# Redesigning a minibinder for a C-CAP/cofactor C-like domain

The target was a C-CAP/cofactor C-like domain-containing protein from Sar, or possibly one domain of it.

Target sequence: MSAKKQGNRWNLSGVKGKKGDMMMATVEVKDKKESAYLMDNQFANIFVKNKTSSVALDGCKNCTVTVDEVIATVEVTNCKDITIIVNKQCPSVAIDKTDSCNIDLTKVADPASVDVIAAKSSAMNIQFTHNGVTVEKPLPEQFKYRLDLSGNAKVITEVSDIYSA

Starting binder: QHLSEEEKAEILHALQQRLANLQQRAFRIRFMIYEIMEELKELERSEDGAGNERMYRFLQRRLERYMRWLEHVRRRMEEVSEEIRRLRQ

Backbone model:
């Protein structure tokens, strides 16, 4: 199935492979102003080629999405069992309402420059290269909140380790 | 009150770096808001009817999320800017 462009957006929907028999699909972005919207794909290896403004996944399951270079954001929303591979650069990855998401930054020269933001999501991991070695770290899912009432009242947030067994 | 000039300089540098990072984040969020609003305009012109409902809801929810996110980042930027001003006095 091939992607279809509407305005500046490439749409790719309904790519359906099977466990053990993944479907491959490519979105060939032609101008950096263009974006990709990937909807309702299952068991698919999707490649978003070239420089793009943004990439959004909506309702995808068991997919691997490889992006080359993204100017703004890769978004993962309402998804399950997703892997995002960044070949060159992406300044931000946003994860929302998603269960199981692996962010692979092992090919990114400066992985510390990538903001990963998560809400209403679980089972998230980041892979990256540090000192020549591949490292994988889980993202926190549980937080402790305390009030700080000295001066301007504010909420202090910490990662909770109560369930880190 | 008990901060040395070196300590003030280090805190100021950290605050300035934090502000710069927040400014970059705000810029990307505004860019996404602009893109989403342009896509909503395009959807209204297309007259595809029921076929567009899923995309319209997705874009509206996405826009709401980015707008809330922008407001949060703007508040954080105001807080950091005020700390910088207080430290320079």
């Amino acid at each position: 199935m091939s992607a279809k462009k509407q305005g500046n957006r490439w749409n790719l929907s309904g790519v359906k492979g099977k466990k053990g028999d993944m479907m491959m699909a490519t979105v060939e972005v032609k101008d950096k102003k263009e974006s990709a919207y990937l909807m309702d794909n299952q068991f698919a290896n999707i490649f978003v080629k070239n420089k793009t403004s943004s990439v959004a996944l909506d309702g995808c399951k068991n997919c691997t999405v490889t992006v080359d270079e993204v100017i703004a954001t890769v978004e993962v929303t309402n998804c399950k069992d997703i892997t995002i591979i960044v070949n060159k650069q992406c300044p931000s990855v946003a994860i929302d309402k998603t269960d199981s998401c692996n962010i692979d930054l092992t090919k990114v020269a400066d992985p510390a420059s990538v903001d990963v933001i998560a809400a209403k999501s679980s089972a998230m991991n980041i892979q990256f290269t540090h000192n020549g070695v591949t490292v994988e770290k889980p993202l926190p899912e549980q937080f402790k909140y305390r009030l700080d009432l000295s001066g301007n009242a504010k909420v202090i947030t910490e990662v909770s380790d109560i369930y880190s067994a | 009150q008990h901060l040395s000039e070196e300590e003030k300089a280090e805190i100021l540098h950290a605050l300035q770096q934090r502000l710069a990072n927040l400014q970059q984040r705000a810029f990307r969020i505004r860019f996404m808001i602009y893109e989403i609003m342009e896509e909503l305009k395009e959807l209204e012109r297309s007259e595809d009817g029921a076929g567009n409902e899923r995309m319209y809801r997705f874009l509206q929810r996405r826009l709401e999320r980015y707008m809330r996110w922008l407001e949060h980042v703007r508040r954080r930027m105001e807080e950091v800017s005020e700390e910088i001003r207080r430290l320079r006095q």

All structures and binding outcomes described here were computed, and none was measured.

## Variant 1: F31W, R54L and R62L

With F31W, R54L and R62L, the binder was expected to bind far less tightly than the starting design. Originally, Phe31 on the binder's first helix lay against target Ser53 and Ala72. On its second helix, Arg54 formed salt bridges with target Asp40 and Asp58, and Arg62 with target Glu75. Leucine cannot pair with these acids, a plausible cost, but the variant could not be placed reliably and no single change could be blamed.

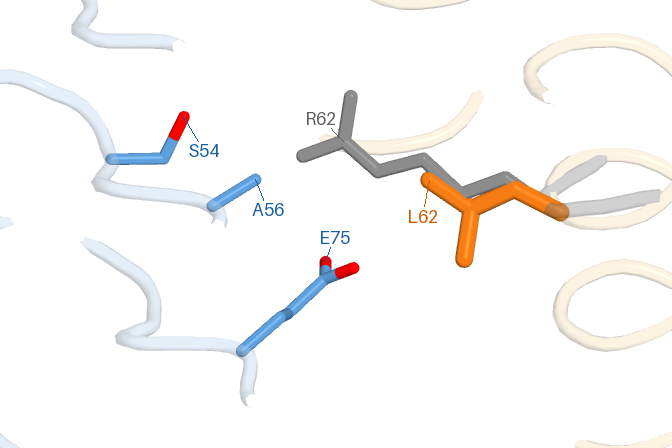
R62L near target Ser54, Ala56 and Glu75, overlaid on the starting pose, with the old side chain gray, the new one orange and target residues blue. In every panel, a dashed line is a polar contact in that particular model; the discussion ignores those that don't recur across predictions.

## Variant 2: R62M

With R62M in place, the binder was predicted to underperform the current lead, still the starting design. Methionine is long and flexible like arginine but uncharged. Its position on the target was uncertain, though losing the salt bridge to target Glu75 was a likely explanation.

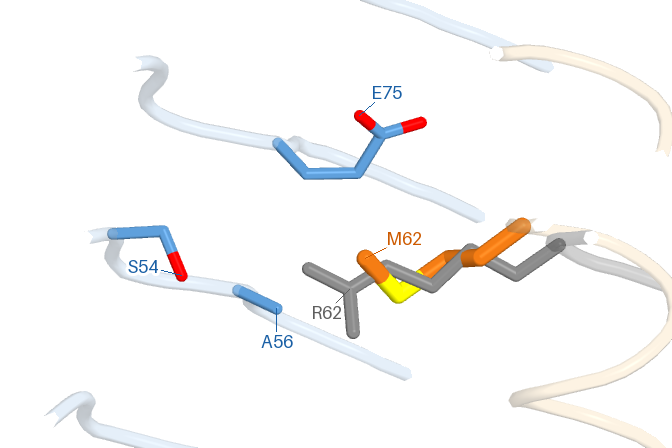
R62M with target Ser54, Ala56 and Glu75.

## Variant 3: Y66L

Y66L amounted to a large downgrade in predicted binding. Tyr66, on the binder's second helix, had rested against target Glu75 and hydrogen-bonded to it. No dependable arrangement emerged for the variant, but leucine's side chain cannot hydrogen-bond, so this acid may have needed a polar partner here.

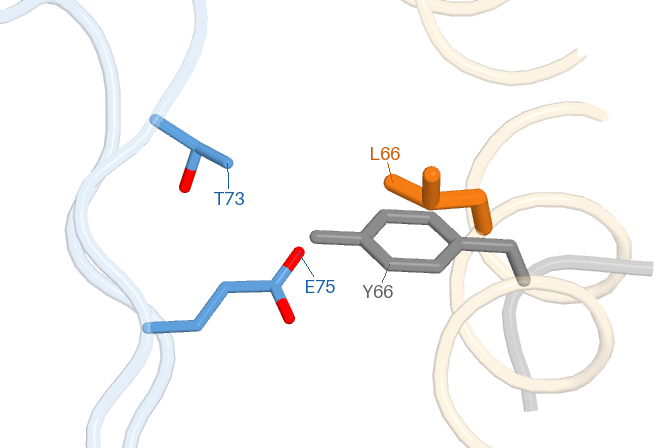
Y66L with target Thr73 and Glu75.

## Variant 4: Y66H

Introducing Y66H increased the binder's predicted affinity, and this variant became the current lead. Histidine kept the hydrogen bond to target Glu75 while giving up tyrosine's packing against it. Elsewhere, binder Met32 gained contact with target Thr73, and binder Phe58 with target Ala56 and Thr77. The smaller polar ring may have let the helices settle closer while still satisfying the acid.

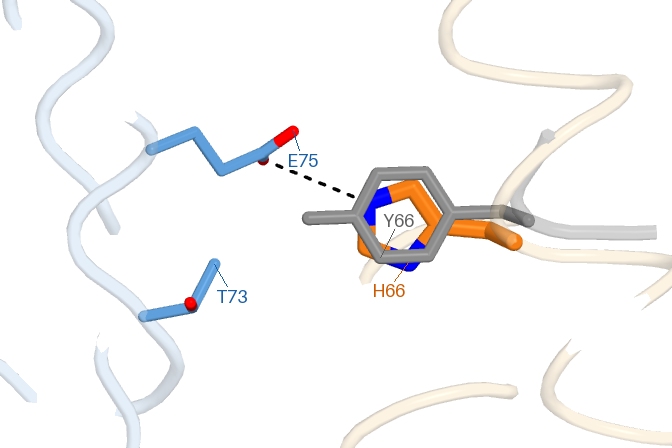
Y66H with target Thr73 and Glu75.

## Variant 5: N21M, I36L and M55I

In the presence of N21M, I36L and M55I, modelled binding was enhanced, and all three changes were carried forward. Positions 21 and 36, on the binder's first helix, had no lasting target contact before or after. On the second helix, Ile55 kept methionine's contact with target Tyr37 but lost that with Arg9, while binder Trp69 lost contact with target Ile117. These contacts did not explain the gain.

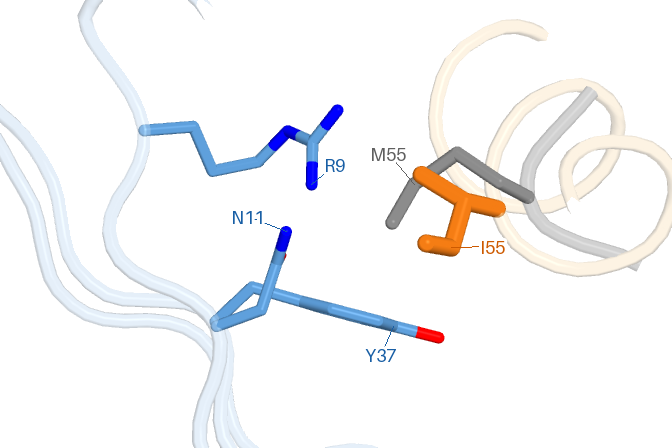
M55I with target Arg9, Asn11 and Tyr37.

## Variant 6: R61Y

Predicted binding after R61Y was better than that of the current lead, which this variant replaced. Arg61, on the binder's second helix, had not engaged the target consistently. Tyrosine lay against target Thr77, Asp96 and Lys97 and hydrogen-bonded to Asp96. A ring with a polar tip probably suited this polar patch, turning an unused position into part of the interface.

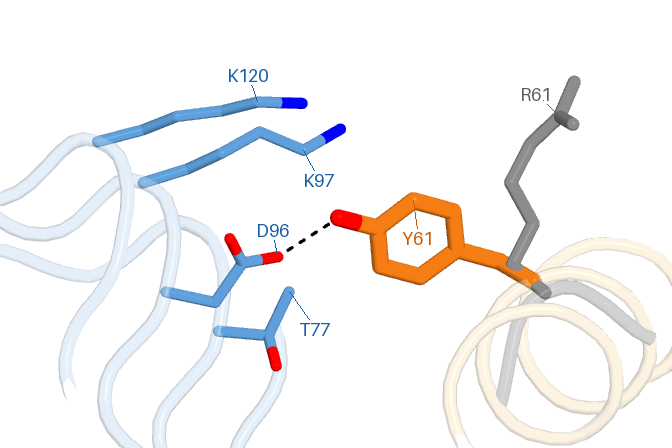
R61Y with target Thr77, Asp96, Lys97 and Lys120.

## Variant 7: E39H, R54Q and R62M

With E39H, R54Q and R62M, the binder was expected to bind far less tightly than the current lead. His39, on the binder's first helix, touched target Asn8, Arg9 and Tyr37 but lacked glutamate's salt bridge to Arg9. Binder Gln54 offered a hydrogen bond to target Asp40 in place of arginine's bridges to Asp40 and Asp58. Binder Met62 lay against target Ala56 and Glu75 without a charge to pair.

New hydrogen bonds from binder Glu35 to target Ser35 and Ser54 evidently did not compensate. The lost charge pairs were the likely cause, although their individual shares were unknown.

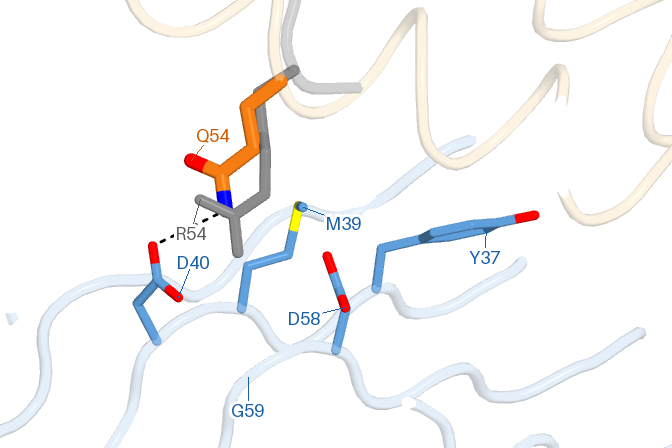
R54Q with target Tyr37, Met39, Asp40, Asp58 and Gly59.

## Variant 8: F31Y

With F31Y in place, the binder was predicted to roughly match the current lead, and the change was not kept. Tyrosine met target Ser53 and Ala72 just as phenylalanine had, and its added hydroxyl found no hydrogen-bond partner on the target.

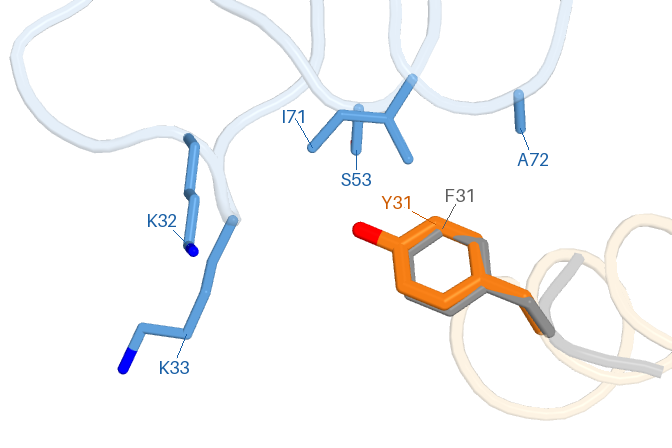
F31Y with target Lys32, Lys33, Ser53, Ile71 and Ala72.

## Variant 9: F31Y, E35R and E39D

Together, F31Y, E35R and E39D were an upgrade to predicted binding and gave the new current lead. Binder Tyr31 now reached target Ile71 as well as Ser53 and Ala72. Binder Arg35 lay against target Lys33, which glutamate had only grazed, and the shorter Asp39 preserved the salt bridge to target Arg9. Binder Glu42 and Arg62 gained contacts with target Gly7 and Ala56, respectively, while binder Tyr61 lost its packing against target Asp96.

Because F31Y alone had been neutral, the gain probably required at least one of the other changes. Arginine and lysine are both positive, so a closer fit was a likelier reason than new charge attraction.

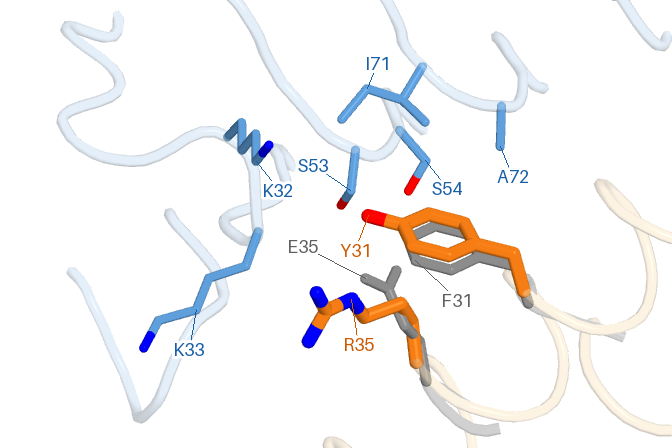
F31Y and E35R with target Lys32, Lys33, Ser53, Ser54, Ile71 and Ala72.

## Variant 10: Y31E, N52S and F58L

Introducing Y31E, N52S and F58L sharply decreased predicted affinity. Binder Glu31 kept none of tyrosine's contacts with target Ser53, Ile71 and Ala72, and Ser52 lost asparagine's faint contact with target Gln6. Binder Leu58 retained target Tyr37 and Asp58 and added Met39, but no longer reached Ala56 or Thr77. The salt bridge from binder Asp39 to target Arg9 also disappeared.

Despite some new packing nearby, removing an aromatic ring from each helix may have left the surfaces poorly matched. Neither removal was tested alone.

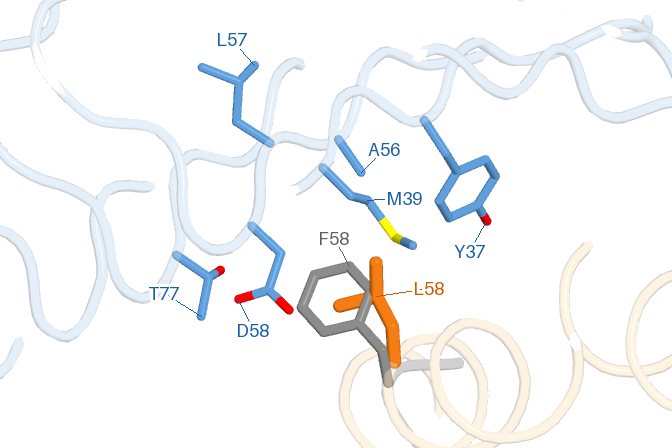
F58L with target Tyr37, Met39, Ala56, Leu57, Asp58 and Thr77.

## Variant 11: H2N, S4T and A50E

In the presence of H2N, S4T and A50E, modelled binding appeared essentially unaffected, and the current lead stayed. Positions 2 and 4 sat in the binder's opening loop and position 50 on its second helix, none in regular contact with the target before or after. Binder Tyr61 lost contact with target Lys97 at no evident cost.

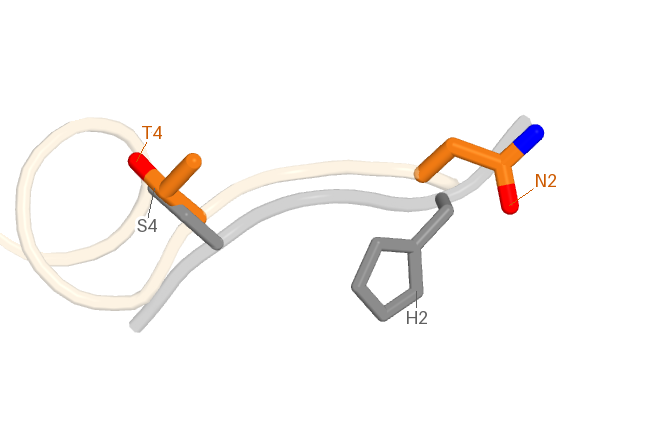
H2N and S4T, with no target residue close enough to draw.

## Variant 12: R54Y

Predicted binding after R54Y was worse than that of the current lead. Tyrosine kept arginine's contact with target Met39 and both touched and hydrogen-bonded to target Asp58, but the salt bridges to Asp40 and Asp58 were gone. Binder Asp39 also lost its bridge to target Arg9, and binder Arg62 its packing against target Glu75. This isolated change suggested that the acidic patch preferred a positive charge, consistent with the leucine and glutamine variants.

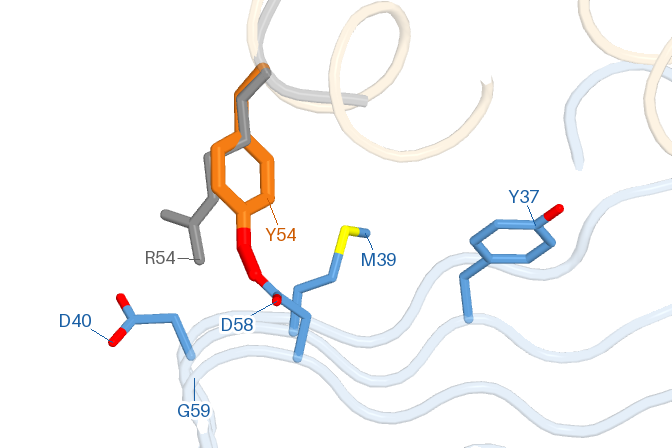
R54Y with target Tyr37, Met39, Asp40, Asp58 and Gly59.

## Variant 13: W69L

With W69L, the binder was expected to bind about as tightly as the current lead, which was retained. Trp69, on the binder's second helix, had rested on target Ala94, whereas leucine only brushed target Ile117. Binder Arg62 again lost its packing against target Glu75. The large ring apparently contributed little.

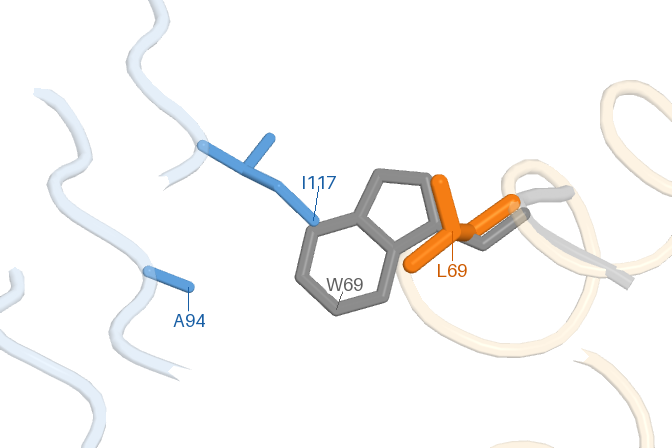
W69L with target Ala94 and Ile117.

## Variant 14: R35H, E42L and R65M

With R35H, E42L and R65M in place, the binder was predicted to be level with the current lead, and none was adopted. Binder His35 and Leu42 only skimmed target Lys33 and Gly7, which their predecessors had contacted more fully. Binder Met65 lost arginine's packing and salt bridge with target Asp96. Unless the changes offset one another, that bridge was dispensable, perhaps because binder Tyr61 also served Asp96.

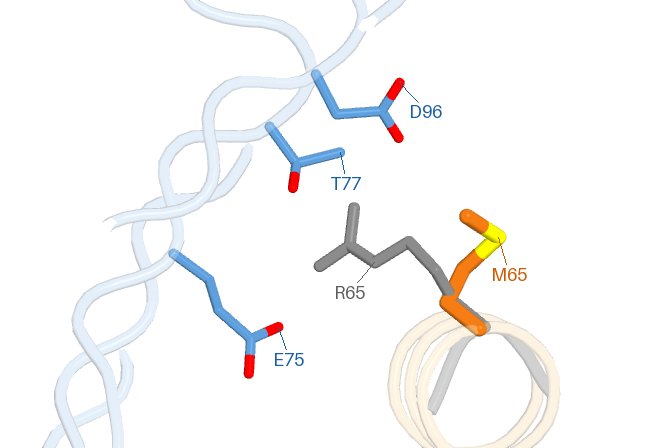
R65M with target Glu75, Thr77 and Asp96.

## Variant 15: R74K

R74K was a neutral change for predicted binding and was not kept. It conserved a positive charge on the binder's second helix, where neither side chain had a persistent target contact.

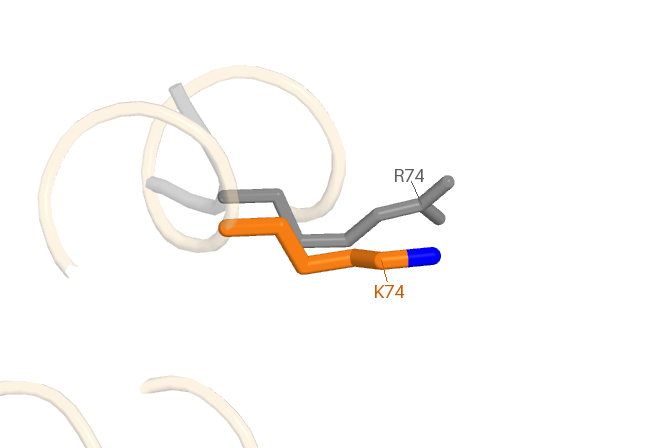
R74K, with no target residue close enough to draw.

## The final design

Variant 9 was the best overall, predicted to bind far better than the start and with a confidently modelled interface. It carried N21M, F31Y, E35R, I36L, E39D, M55I, R61Y and Y66H.

Final binder: QHLSEEEKAEILHALQQRLAMLQQRAFRIRYMIYRLMEDLKELERSEDGAGNERIYRFLQYRLERHMRWLEHVRRRMEEVSEEIRRLRQ

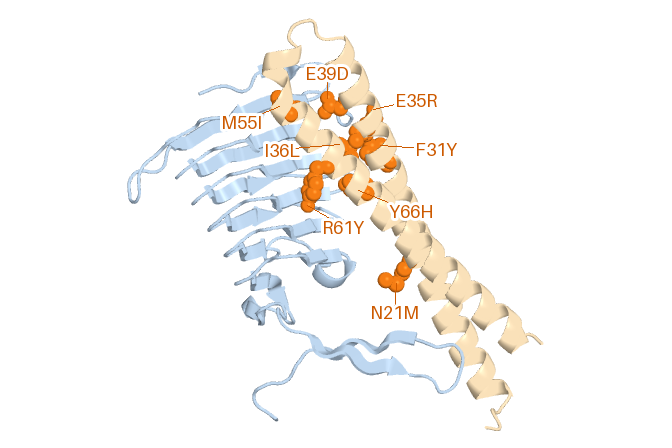
The final complex, with the target pale blue, the binder pale orange and side chains that differ from the start shown as orange spheres.

## What this target wants from a binder

The predictions favored positive charges facing the target's acids: binder Arg54 at Asp40 and Asp58, and binder Arg62 at Glu75. They also favored a compact hydrogen-bonding partner for target Glu75 at binder position 66, where histidine outdid tyrosine, and a tyrosine at position 61 to reach target Asp96 and Lys97.

With evidence only from combined changes, they favored an aromatic ring at binder position 31 over target Ser53, Ile71 and Ala72, phenylalanine at 58 spanning target Tyr37 to Thr77, and an acid at 39 opposite target Arg9. Binder Arg25 and Arg28 paired with target Asp115, and binder Met32 covered target Ser54, Ala72 and Thr73, but these positions were never varied. Binder positions 35, 42, 65 and 69 appeared more forgiving.

The predictions argued against uncharged replacements at binder positions 54 and 62, leucine at 66, and removing the rings at 31 and 58 together. Extra contacts elsewhere did not make up for those losses.